# Tuning a nanobody against an ABM domain-containing protein

The target is an ABM domain-containing protein from Roseobacteraceae.

Target sequence: MKDIVAKTEPITIVVQFQTKPGQQDHAKEVVNRILRDVLAEEGNVNVQMFQDPDDPTKFLFIETFVSKAAETAHTQTPHMQRFYQEIAEPLDGESTLAYWRPYGLFEGAGARTVDFDLPN

Starting nanobody, numbered sequentially along the chain: QVQLVESGGGLVQAGGSLRLSCAVSGRISSNYAAGWFRQAPGKEREFVATITSSSTSTLYADSVKGRFTISRDTAKNMVFLQMNSLKIEDTALYYCAVLFMFAPGTLGDPDRYNYWGQGTQVTVSS

Predicted starting complex, target first:
């Protein structure tokens, strides 16, 4: 049963997974292949991507969508369907997903001094 | 590619039993939640049962609790549904499905499942 968030309210997901030893670069390649398509989804607000500074096999993603329906639609896109197949090899164990209700999203003064390139 | 193939459906009298099987193959690890869903003619697909990959956690629709048991053989990538005390209302096309990234609240939502089988028909007669 589910009744997590009203379909029209923004929702944030927190996704974690770990890779097999030595497979972290493979996992990054798999993520990189879909990032532009994820950002282009009508319902995507933003994506934040993290790797544990002490254990390179551990990854965390924080993704905000305009609605629960948008988050569900995201999981059914062709690029996400490819991701689920491609990530299977480097992935170790279950991934986790948790829902959060965003109540604010802001950039601070330092944002203009930090850039991340979209992958080639 | 990922394929799910259901088997074990058929015609059974009310009160009888059937065991459904789902073979999961292709480019897939064992780190998925697996579910059974069913669809009767003219109705929406409904949740029946799900089992997670790393634990014995199971979830059942209220209508099947105590009568149906989901299980899996992770080494063989097989998922099973033991259906006992079958009722006429259990008549439906039964689908196996898998879900990779899940929270507890997503396990019963068919819109979240990533891969689906073609279904196996279960018909319960009086």
């Amino acid at each position: 049963m589910k009744d997590i968030v009203a379909k029209t309210e923004p929702i944030t997901i927190v996704v974690q997974f770990q890779t097999k030893p030595g497979q972290q670069d493979h996992a990054k390649e798999v993520v990189n292949r879909i990032l532009r398509d994820v950002l282009a989804e009508e319902g995507n607000v933003n994506v934040q991507m993290f790797q544990d500074p002490d254990d390179p096999t551990k990854f965390l993603f924080i993704e905000t969508f305009v609605s629960k329906a948008a988050e569900t639609a995201h999981t059914q896109t062709p690029h996400m369907q490819r991701f689920y197949q491609e990530i299977a090899e480097p992935l170790d164990g279950e991934s986790t997903l948790a829902y959060w209700r965003p109540y604010g999203l802001f950039e601070g003064a330092g944002a203009r001094t930090v850039d991340f390139d979209l992958p080639n | 590619q990922v394929q799910l193939v259901e088997s074990g459906g058929g015609l059974v009298q009310a009160g009888g039993s059937l065991r459904l099987s789902c073979a999961v193959s292709g480019r897939i690890s064992s780190n998925y939640a697996a579910g059974w869903f069913r669809q009767a003619p003219g109705k929406e697909r409904e949740f029946v049962a799900t089992i997670t990959s790393s634990s014995t956690s199971t979830l059942y629709a209220d209508s099947v609790k105590g009568r149906f048991t989901i299980s899996r053989d992770t080494a063989k990538n097989m998922v099973f549904l033991q259906m006992n005390s079958l009722k006429i209302e259990d008549t439906a096309l039964y689908y196996c499905a898998v879900l990779f990234m899940f929270a507890p609240g997503t396990l019963g939502d068919p819109d979240r499942y990533n891969y689906w089988g073609q279904g196996t028909q279960v018909t319960v007669s009086s």

Every structure and binding outcome here is a computational prediction, not a measurement.

## Candidate 1: R112L

The binder's R112, in the CDR3 loop, forms a salt bridge with the target's E71, rests against T72 and hydrogen-bonds to Y99. Versus the starting design, the R112L variant is probably a far weaker binder.

It has no reliable placement on the target, so its contacts are unknown. Leucine's side chain can form neither a salt bridge nor a hydrogen bond, which likely explains the loss.

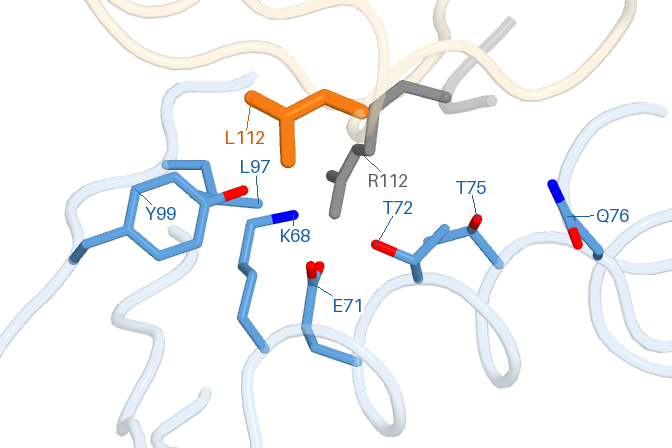
R112L, with the old side chain in gray, the new one in orange and target residues including E71, T72 and Y99 in blue. Each close-up shows one of several predicted models, with close polar atoms joined by dashes; the discussion ignores those that don't recur across predictions.

## Candidate 2: R112E and Y115F

R112E reverses the charge facing the target's E71. Y115F, also in CDR3, replaces a tyrosine that hydrogen-bonds to the target's Q81 backbone and to Q85, which it also leans on. Introduce both and what you get is essentially no shift in predicted binding, so neither is kept.

The binder's E112 sits near the like-charged E71, but forms a salt bridge with the target's K68 and a hydrogen bond to T72. F115 lies against target Q81, and a backbone hydrogen bond to target Q76 passes from binder D111 to Y113. The new salt bridge may substitute for the old, or the swaps may offset each other.

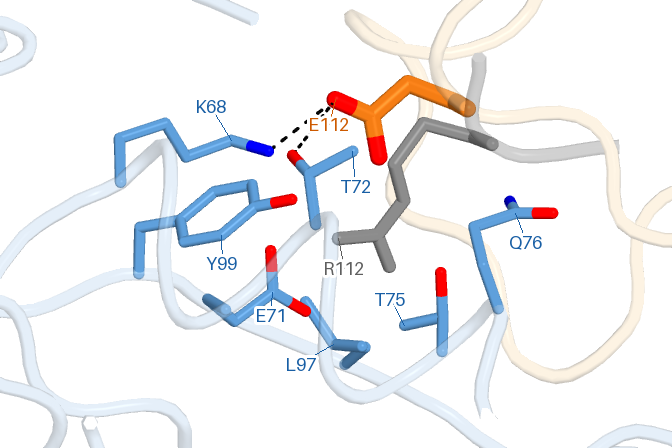
R112E beside target residues K68, E71 and T72.

## Candidate 3: T56S and M101L

The binder's T56, in CDR2, has no lasting contact, while M101, in CDR3, nestles against the target's F83, Y84 and S95. Judged against the starting design, the pair confers diminished predicted binding.

No dependable complex emerges. M101L is the likelier culprit given its location, though this candidate cannot separate the swaps.

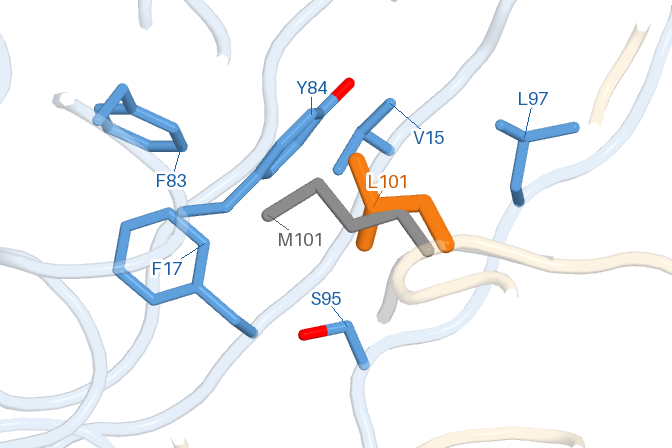
M101L with target residues F83, Y84 and S95.

## Candidate 4: R112S

A small, polar serine replaces the binder arginine that reaches the target's E71, T72 and Y99. Carrying R112S, the nanobody is predicted to be a much weaker binder than the starting design.

Where it would sit is unclear. Polarity alone seems insufficient here, perhaps because serine lacks both reach and charge.

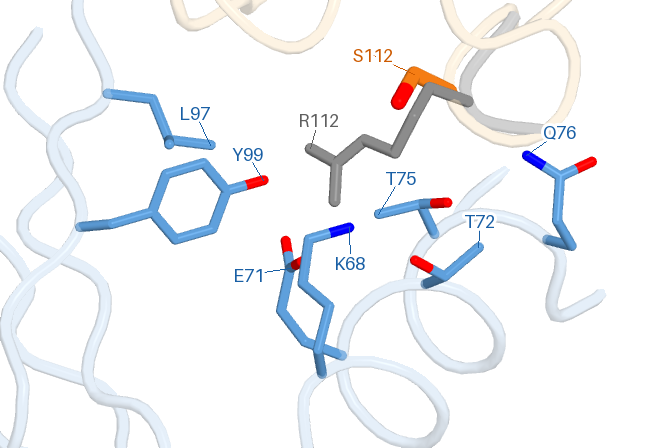
R112S laid onto the earlier design's pose, near target residues E71, T72 and Y99.

## Candidate 5: R112Y

The same arginine, partner to the target's E71, now becomes tyrosine. The calculations indicate that R112Y strongly disfavors complex formation compared with the starting design.

The binding geometry is again unresolved. Tyrosine offers bulk and a hydrogen-bonding group, so the missing charge is a plausible cause, as is an awkward fit for its rigid ring.

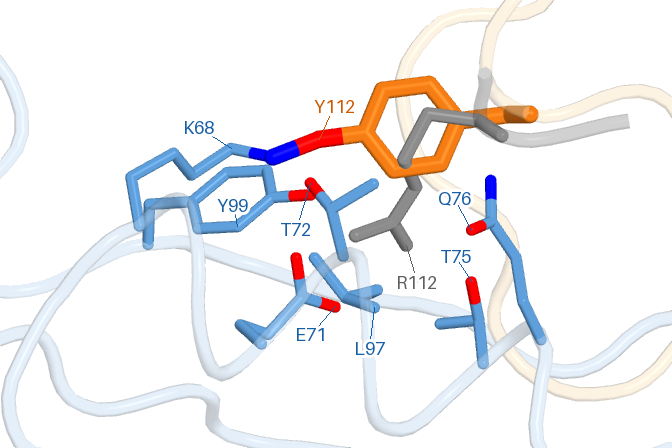
R112Y with target residues K68, E71, T72 and Y99.

## Candidate 6: R27Y and R112N

The binder's R27, in CDR1, only grazes the target's Q85, E86 and A88, while R112 holds the salt bridge to target E71. Computationally, the binder carrying both swaps binds unfavorably compared with the starting design.

Its contacts are too uncertain to read. Neutral asparagine cannot keep the salt bridge, which may account for the decline, but the contribution of R27Y is unknown.

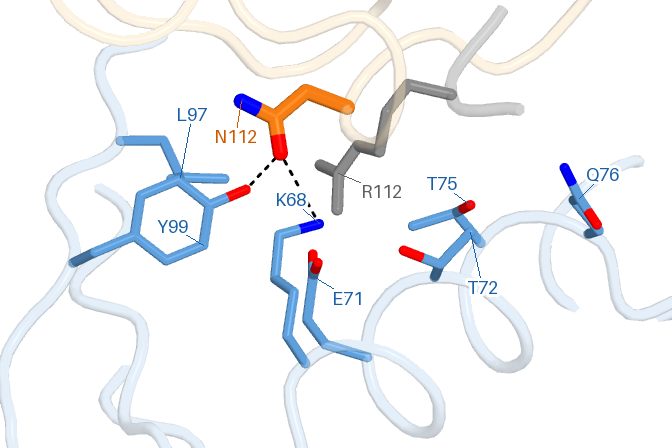
R112N near target residues E71, T72 and Y99.

## Candidate 7: M101L

This time the binder's methionine against target F83, Y84 and S95 changes alone. Versus the starting design, the M101L variant is predicted to be the weaker binder.

No clear docking arrangement appears, but the swap evidently does harm without T56S. Both side chains are hydrophobic, so shape is the likely issue: slender, flexible methionine may fit beside the aromatic rings where branched leucine cannot.

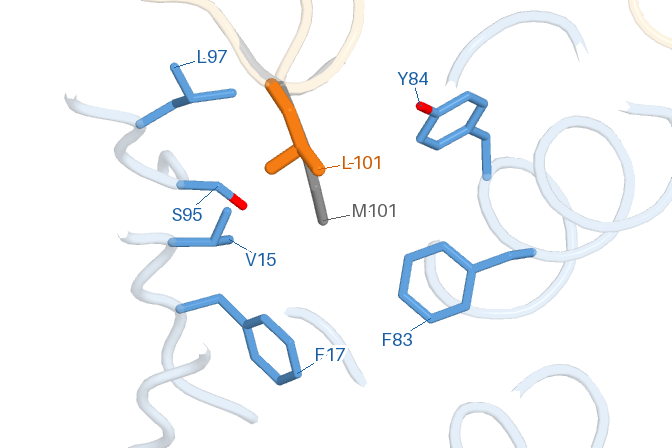
M101L among target residues F17, F83, Y84 and S95.

## Candidate 8: T106A

The binder's T106, in CDR3, rests on the target's Y99. Introduce T106A and what you get is a decline in predicted binding.

The variant cannot be placed with any certainty. Alanine lacks threonine's hydroxyl and one carbon, so it may leave too little surface against the tyrosine.

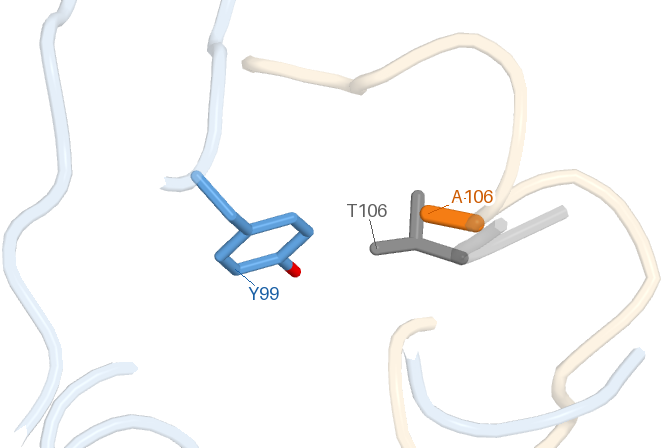
T106A next to the target's Y99.

## Candidate 9: N31R

In CDR1, the binder's N31 lies against the target's L91, G93 and E94 and hydrogen-bonds to the G93 backbone. Judged against the starting design, N31R confers sharply diminished predicted binding.

There is no trustworthy complex to inspect. Arginine might seem a natural partner for the target's E94, but a close approach to this loop's backbone probably suits a short amide better.

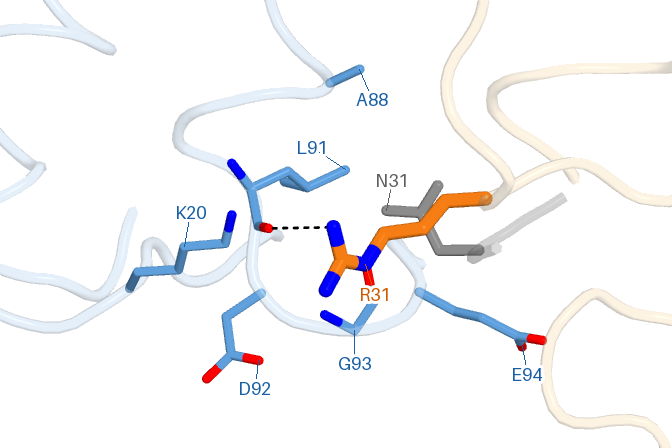
N31R beside target residues L91, D92, G93 and E94.

## Candidate 10: F102L and Y113H

Both of these CDR3 aromatics make only light contact, F102 with the target's E94 and L97, and Y113 with its Q76. Carrying F102L and Y113H, the nanobody is expected to bind far more weakly than the starting design.

Its position is uncertain, and such slight contacts do not explain the drop. One or both of the original rings may support the shape of CDR3.

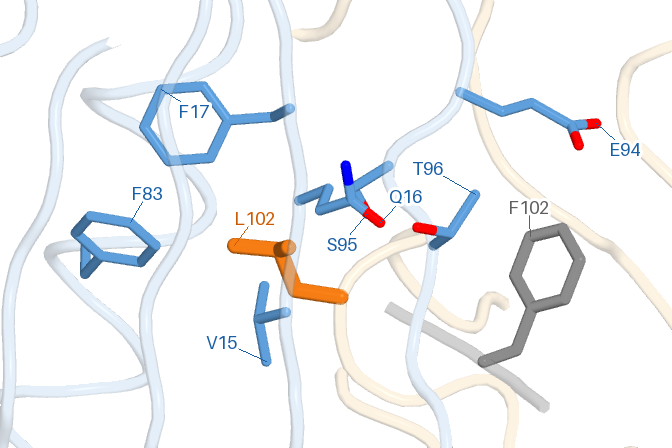
F102L laid onto the earlier design's pose, with target residues F17, F83, E94 and S95.

## Candidate 11: D111L and R112F

The binder's D111 hydrogen-bonds through its backbone to the target's Q76, and neighboring R112 pairs with target E71. The calculations indicate that these swaps together strongly disfavor complex formation relative to the starting design.

No convincing bound arrangement results. Losing the charge at 112 could be enough, as the single swaps there suggest, so D111L cannot be judged separately.

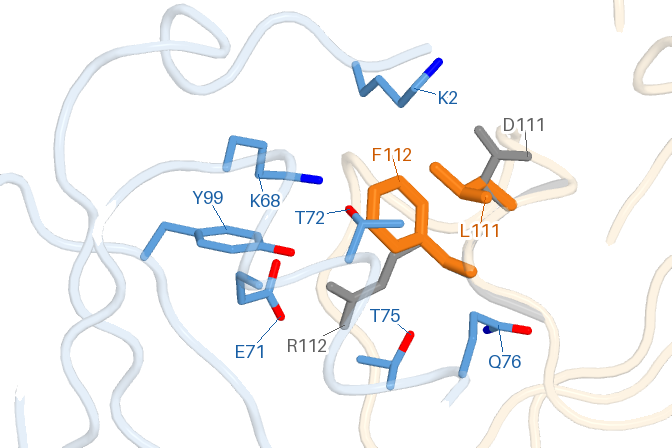
D111L and R112F laid onto the earlier design's pose, near target residues E71, T72 and Q76.

## Candidate 12: Y113I and N114D

In CDR3, Y113 brushes the target's Q76, and N114 sits against the target's Y84. Computationally, the binder carrying Y113I and N114D binds very unfavorably compared with the starting design.

The new contacts cannot be established. Branched isoleucine might distort the loop, or aspartate's charge might be costly to tuck against an aromatic ring.

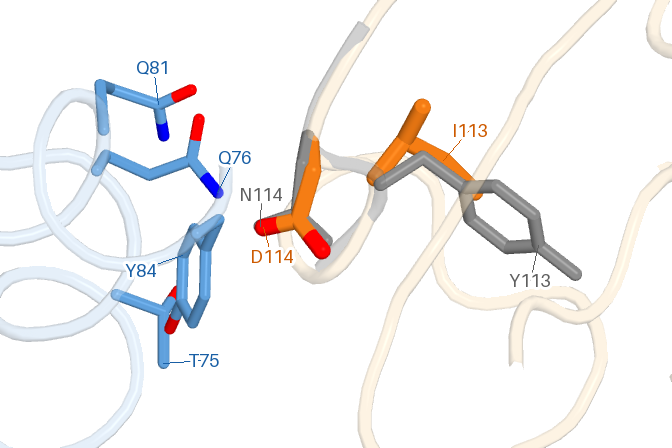
Y113I and N114D laid onto the earlier design's pose, with target residues T75, Q76, Q81 and Y84.

## Candidate 13: S57I and F102Y

The binder's S57, in CDR2, has no consistent contact, while F102 skims the target's E94 and L97. Versus the starting design, this variant is predicted to be the stronger binder, and it becomes the best design so far.

I57 still has no regular partner and Y102 skims the same residues, but the binder's Y113 gains a backbone hydrogen bond to target Q76. Tyrosine keeps the ring at 102 and adds a hydroxyl that may suit the acidic E94. The contacts offer little further explanation, and neither swap can take the credit alone.

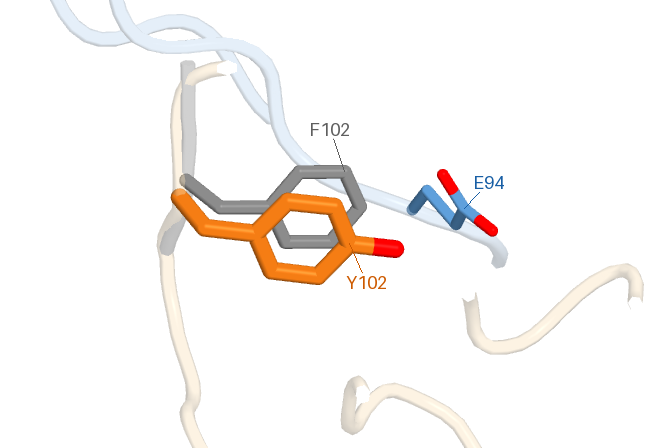
F102Y beside the target's E94.

## Candidate 14: Y115F

With S57I and F102Y in place, Y115F alters the tyrosine that hydrogen-bonds to the target's Q81 backbone and Q85. Introduce it and what you get is an improvement in predicted binding, so it is carried forward.

The binder's F115 lies against target Y84 and Q85, while binder N31 trades contact with target L91 for E94. The lost hydrogen bonds may have been worth little, since a hydroxyl must give up water to make them, and the plain ring may settle more snugly on this helix.

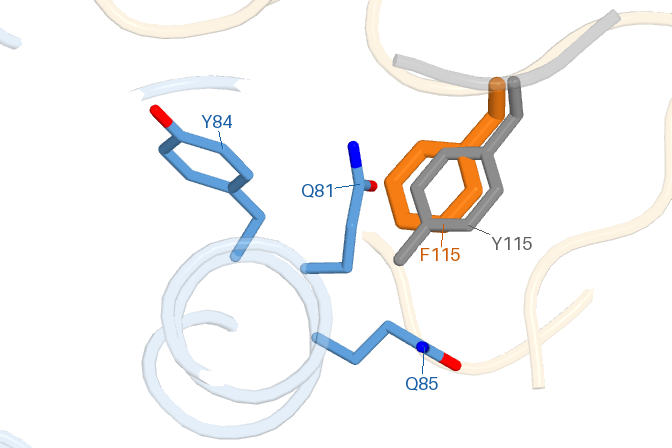
Y115F with target residues Q81, Y84 and Q85.

## Candidate 15: L99Q

The binder's L99, near the start of CDR3, makes no sustained contact with the target. Judged against the best design so far, L99Q confers improved predicted binding, and it is kept.

Q99 has no steady contact either. Elsewhere, the target's Y84 gains contact with binder M101 and loses it with F115, which now meets target Q81. The binder's R112 loses a backbone hydrogen bond to target Q76. The benefit is probably indirect, perhaps a small change in how CDR3 sits.

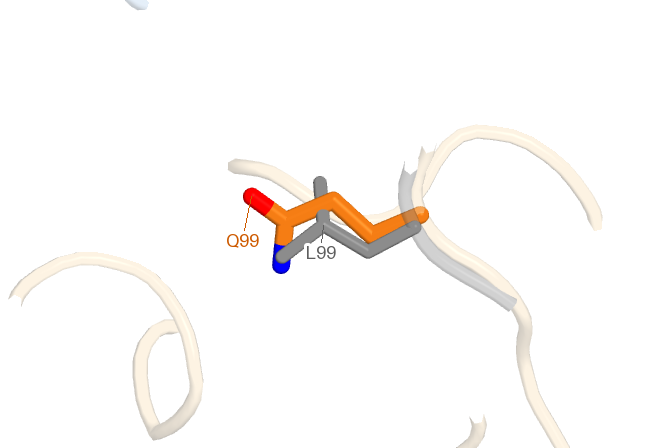
L99Q, with no target residue close enough to be drawn.

## Candidate 16: N31R and N114S

The binder's N31 hydrogen-bonds to the target's G93 backbone and touches G93 and E94. Binder N114 now hydrogen-bonds to the target's T75 backbone, bonds through its own backbone to Q81 and rests on Y84. Carrying both swaps, the nanobody is expected to be a weaker binder than the best design so far.

R31 still touches target G93 and E94, and S114 still meets target Y84, but those hydrogen bonds are gone. Binder R112 and F115 also lose contact with target T72 and Q81, respectively. The missing bonds likely matter, and N31R has already hurt on its own in the starting design.

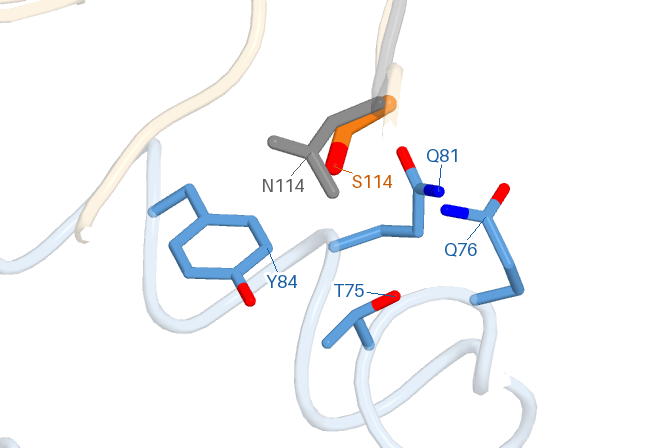
N114S near target residues T75, Q76, Q81 and Y84.

## Candidate 17: T52N and N114Q

The binder's T52, in CDR2, has no persistent contact, while N114 engages the target's T75, Q81 and Y84. The calculations indicate that the pair is roughly neutral toward complex formation, so the best design so far stands.

N52 finds no steady partner. Q114 loses the hydrogen bond to target T75 but lies against T75 and Y84, keeps the backbone bond to Q81 and adds a hydrogen bond to Y84. Binder F115 also regains contact with Y84. The longer amide seems to exchange one interaction for another of similar value.

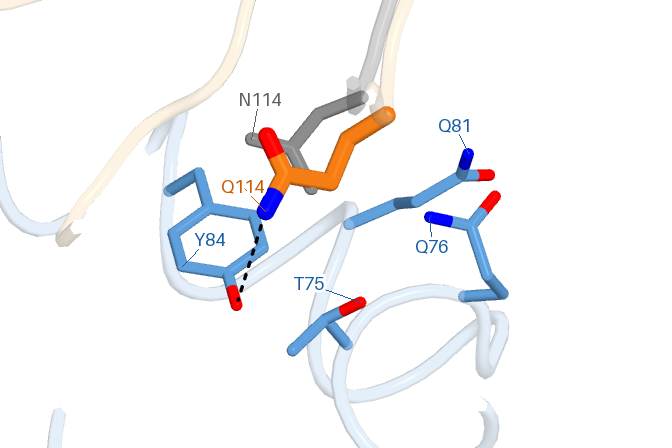
N114Q among target residues T75, Q76, Q81 and Y84.

## The final design

The best design overall is candidate 15, which carries S57I, L99Q, F102Y and Y115F. It is predicted to bind far better than the starting design, with moderate confidence in the modelled interface.

Final sequence: QVQLVESGGGLVQAGGSLRLSCAVSGRISSNYAAGWFRQAPGKEREFVATITSSSTITLYADSVKGRFTISRDTAKNMVFLQMNSLKIEDTALYYCAVQFMYAPGTLGDPDRYNFWGQGTQVTVSS

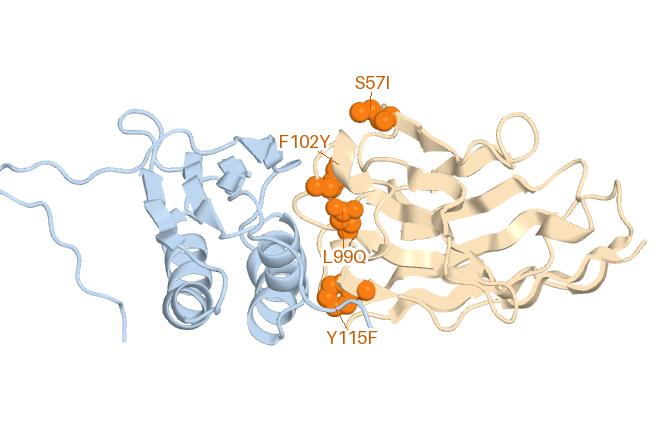
The final complex, with the target in pale blue, the binder in pale orange and side chains that differ from the start as orange spheres.

## What this target wants

The predictions favor an interface carried mainly by CDR3. At binder position 112, they favor arginine paired with the target's E71. Every candidate with a neutral residue there fares worse, and glutamate holds level in its only appearance, alongside Y115F. At 101 they prefer methionine to leucine against the target's F17, F83, Y84 and S95. Binder F100 also meets Y84, while A103 and T106 cover the target's Y99, with threonine preferred over alanine at 106.

Along the target's helices, the models favor phenylalanine over tyrosine at binder 115 and appear to prefer an amide at 114. At the target's G93 and E94 loop, they favor a compact asparagine at binder 31, while binder S53 and Y102 hydrogen-bond to E94 in the final model. Away from direct contact, glutamine is favored at binder 99, and I57 is supported only together with Y102.

The changes to avoid, on these predictions, are removing the charge at binder 112, putting leucine at 101, trimming 106 and placing arginine at 31. Replacing the large aromatics at 102 and 113 also looks risky, though that evidence comes only from paired swaps.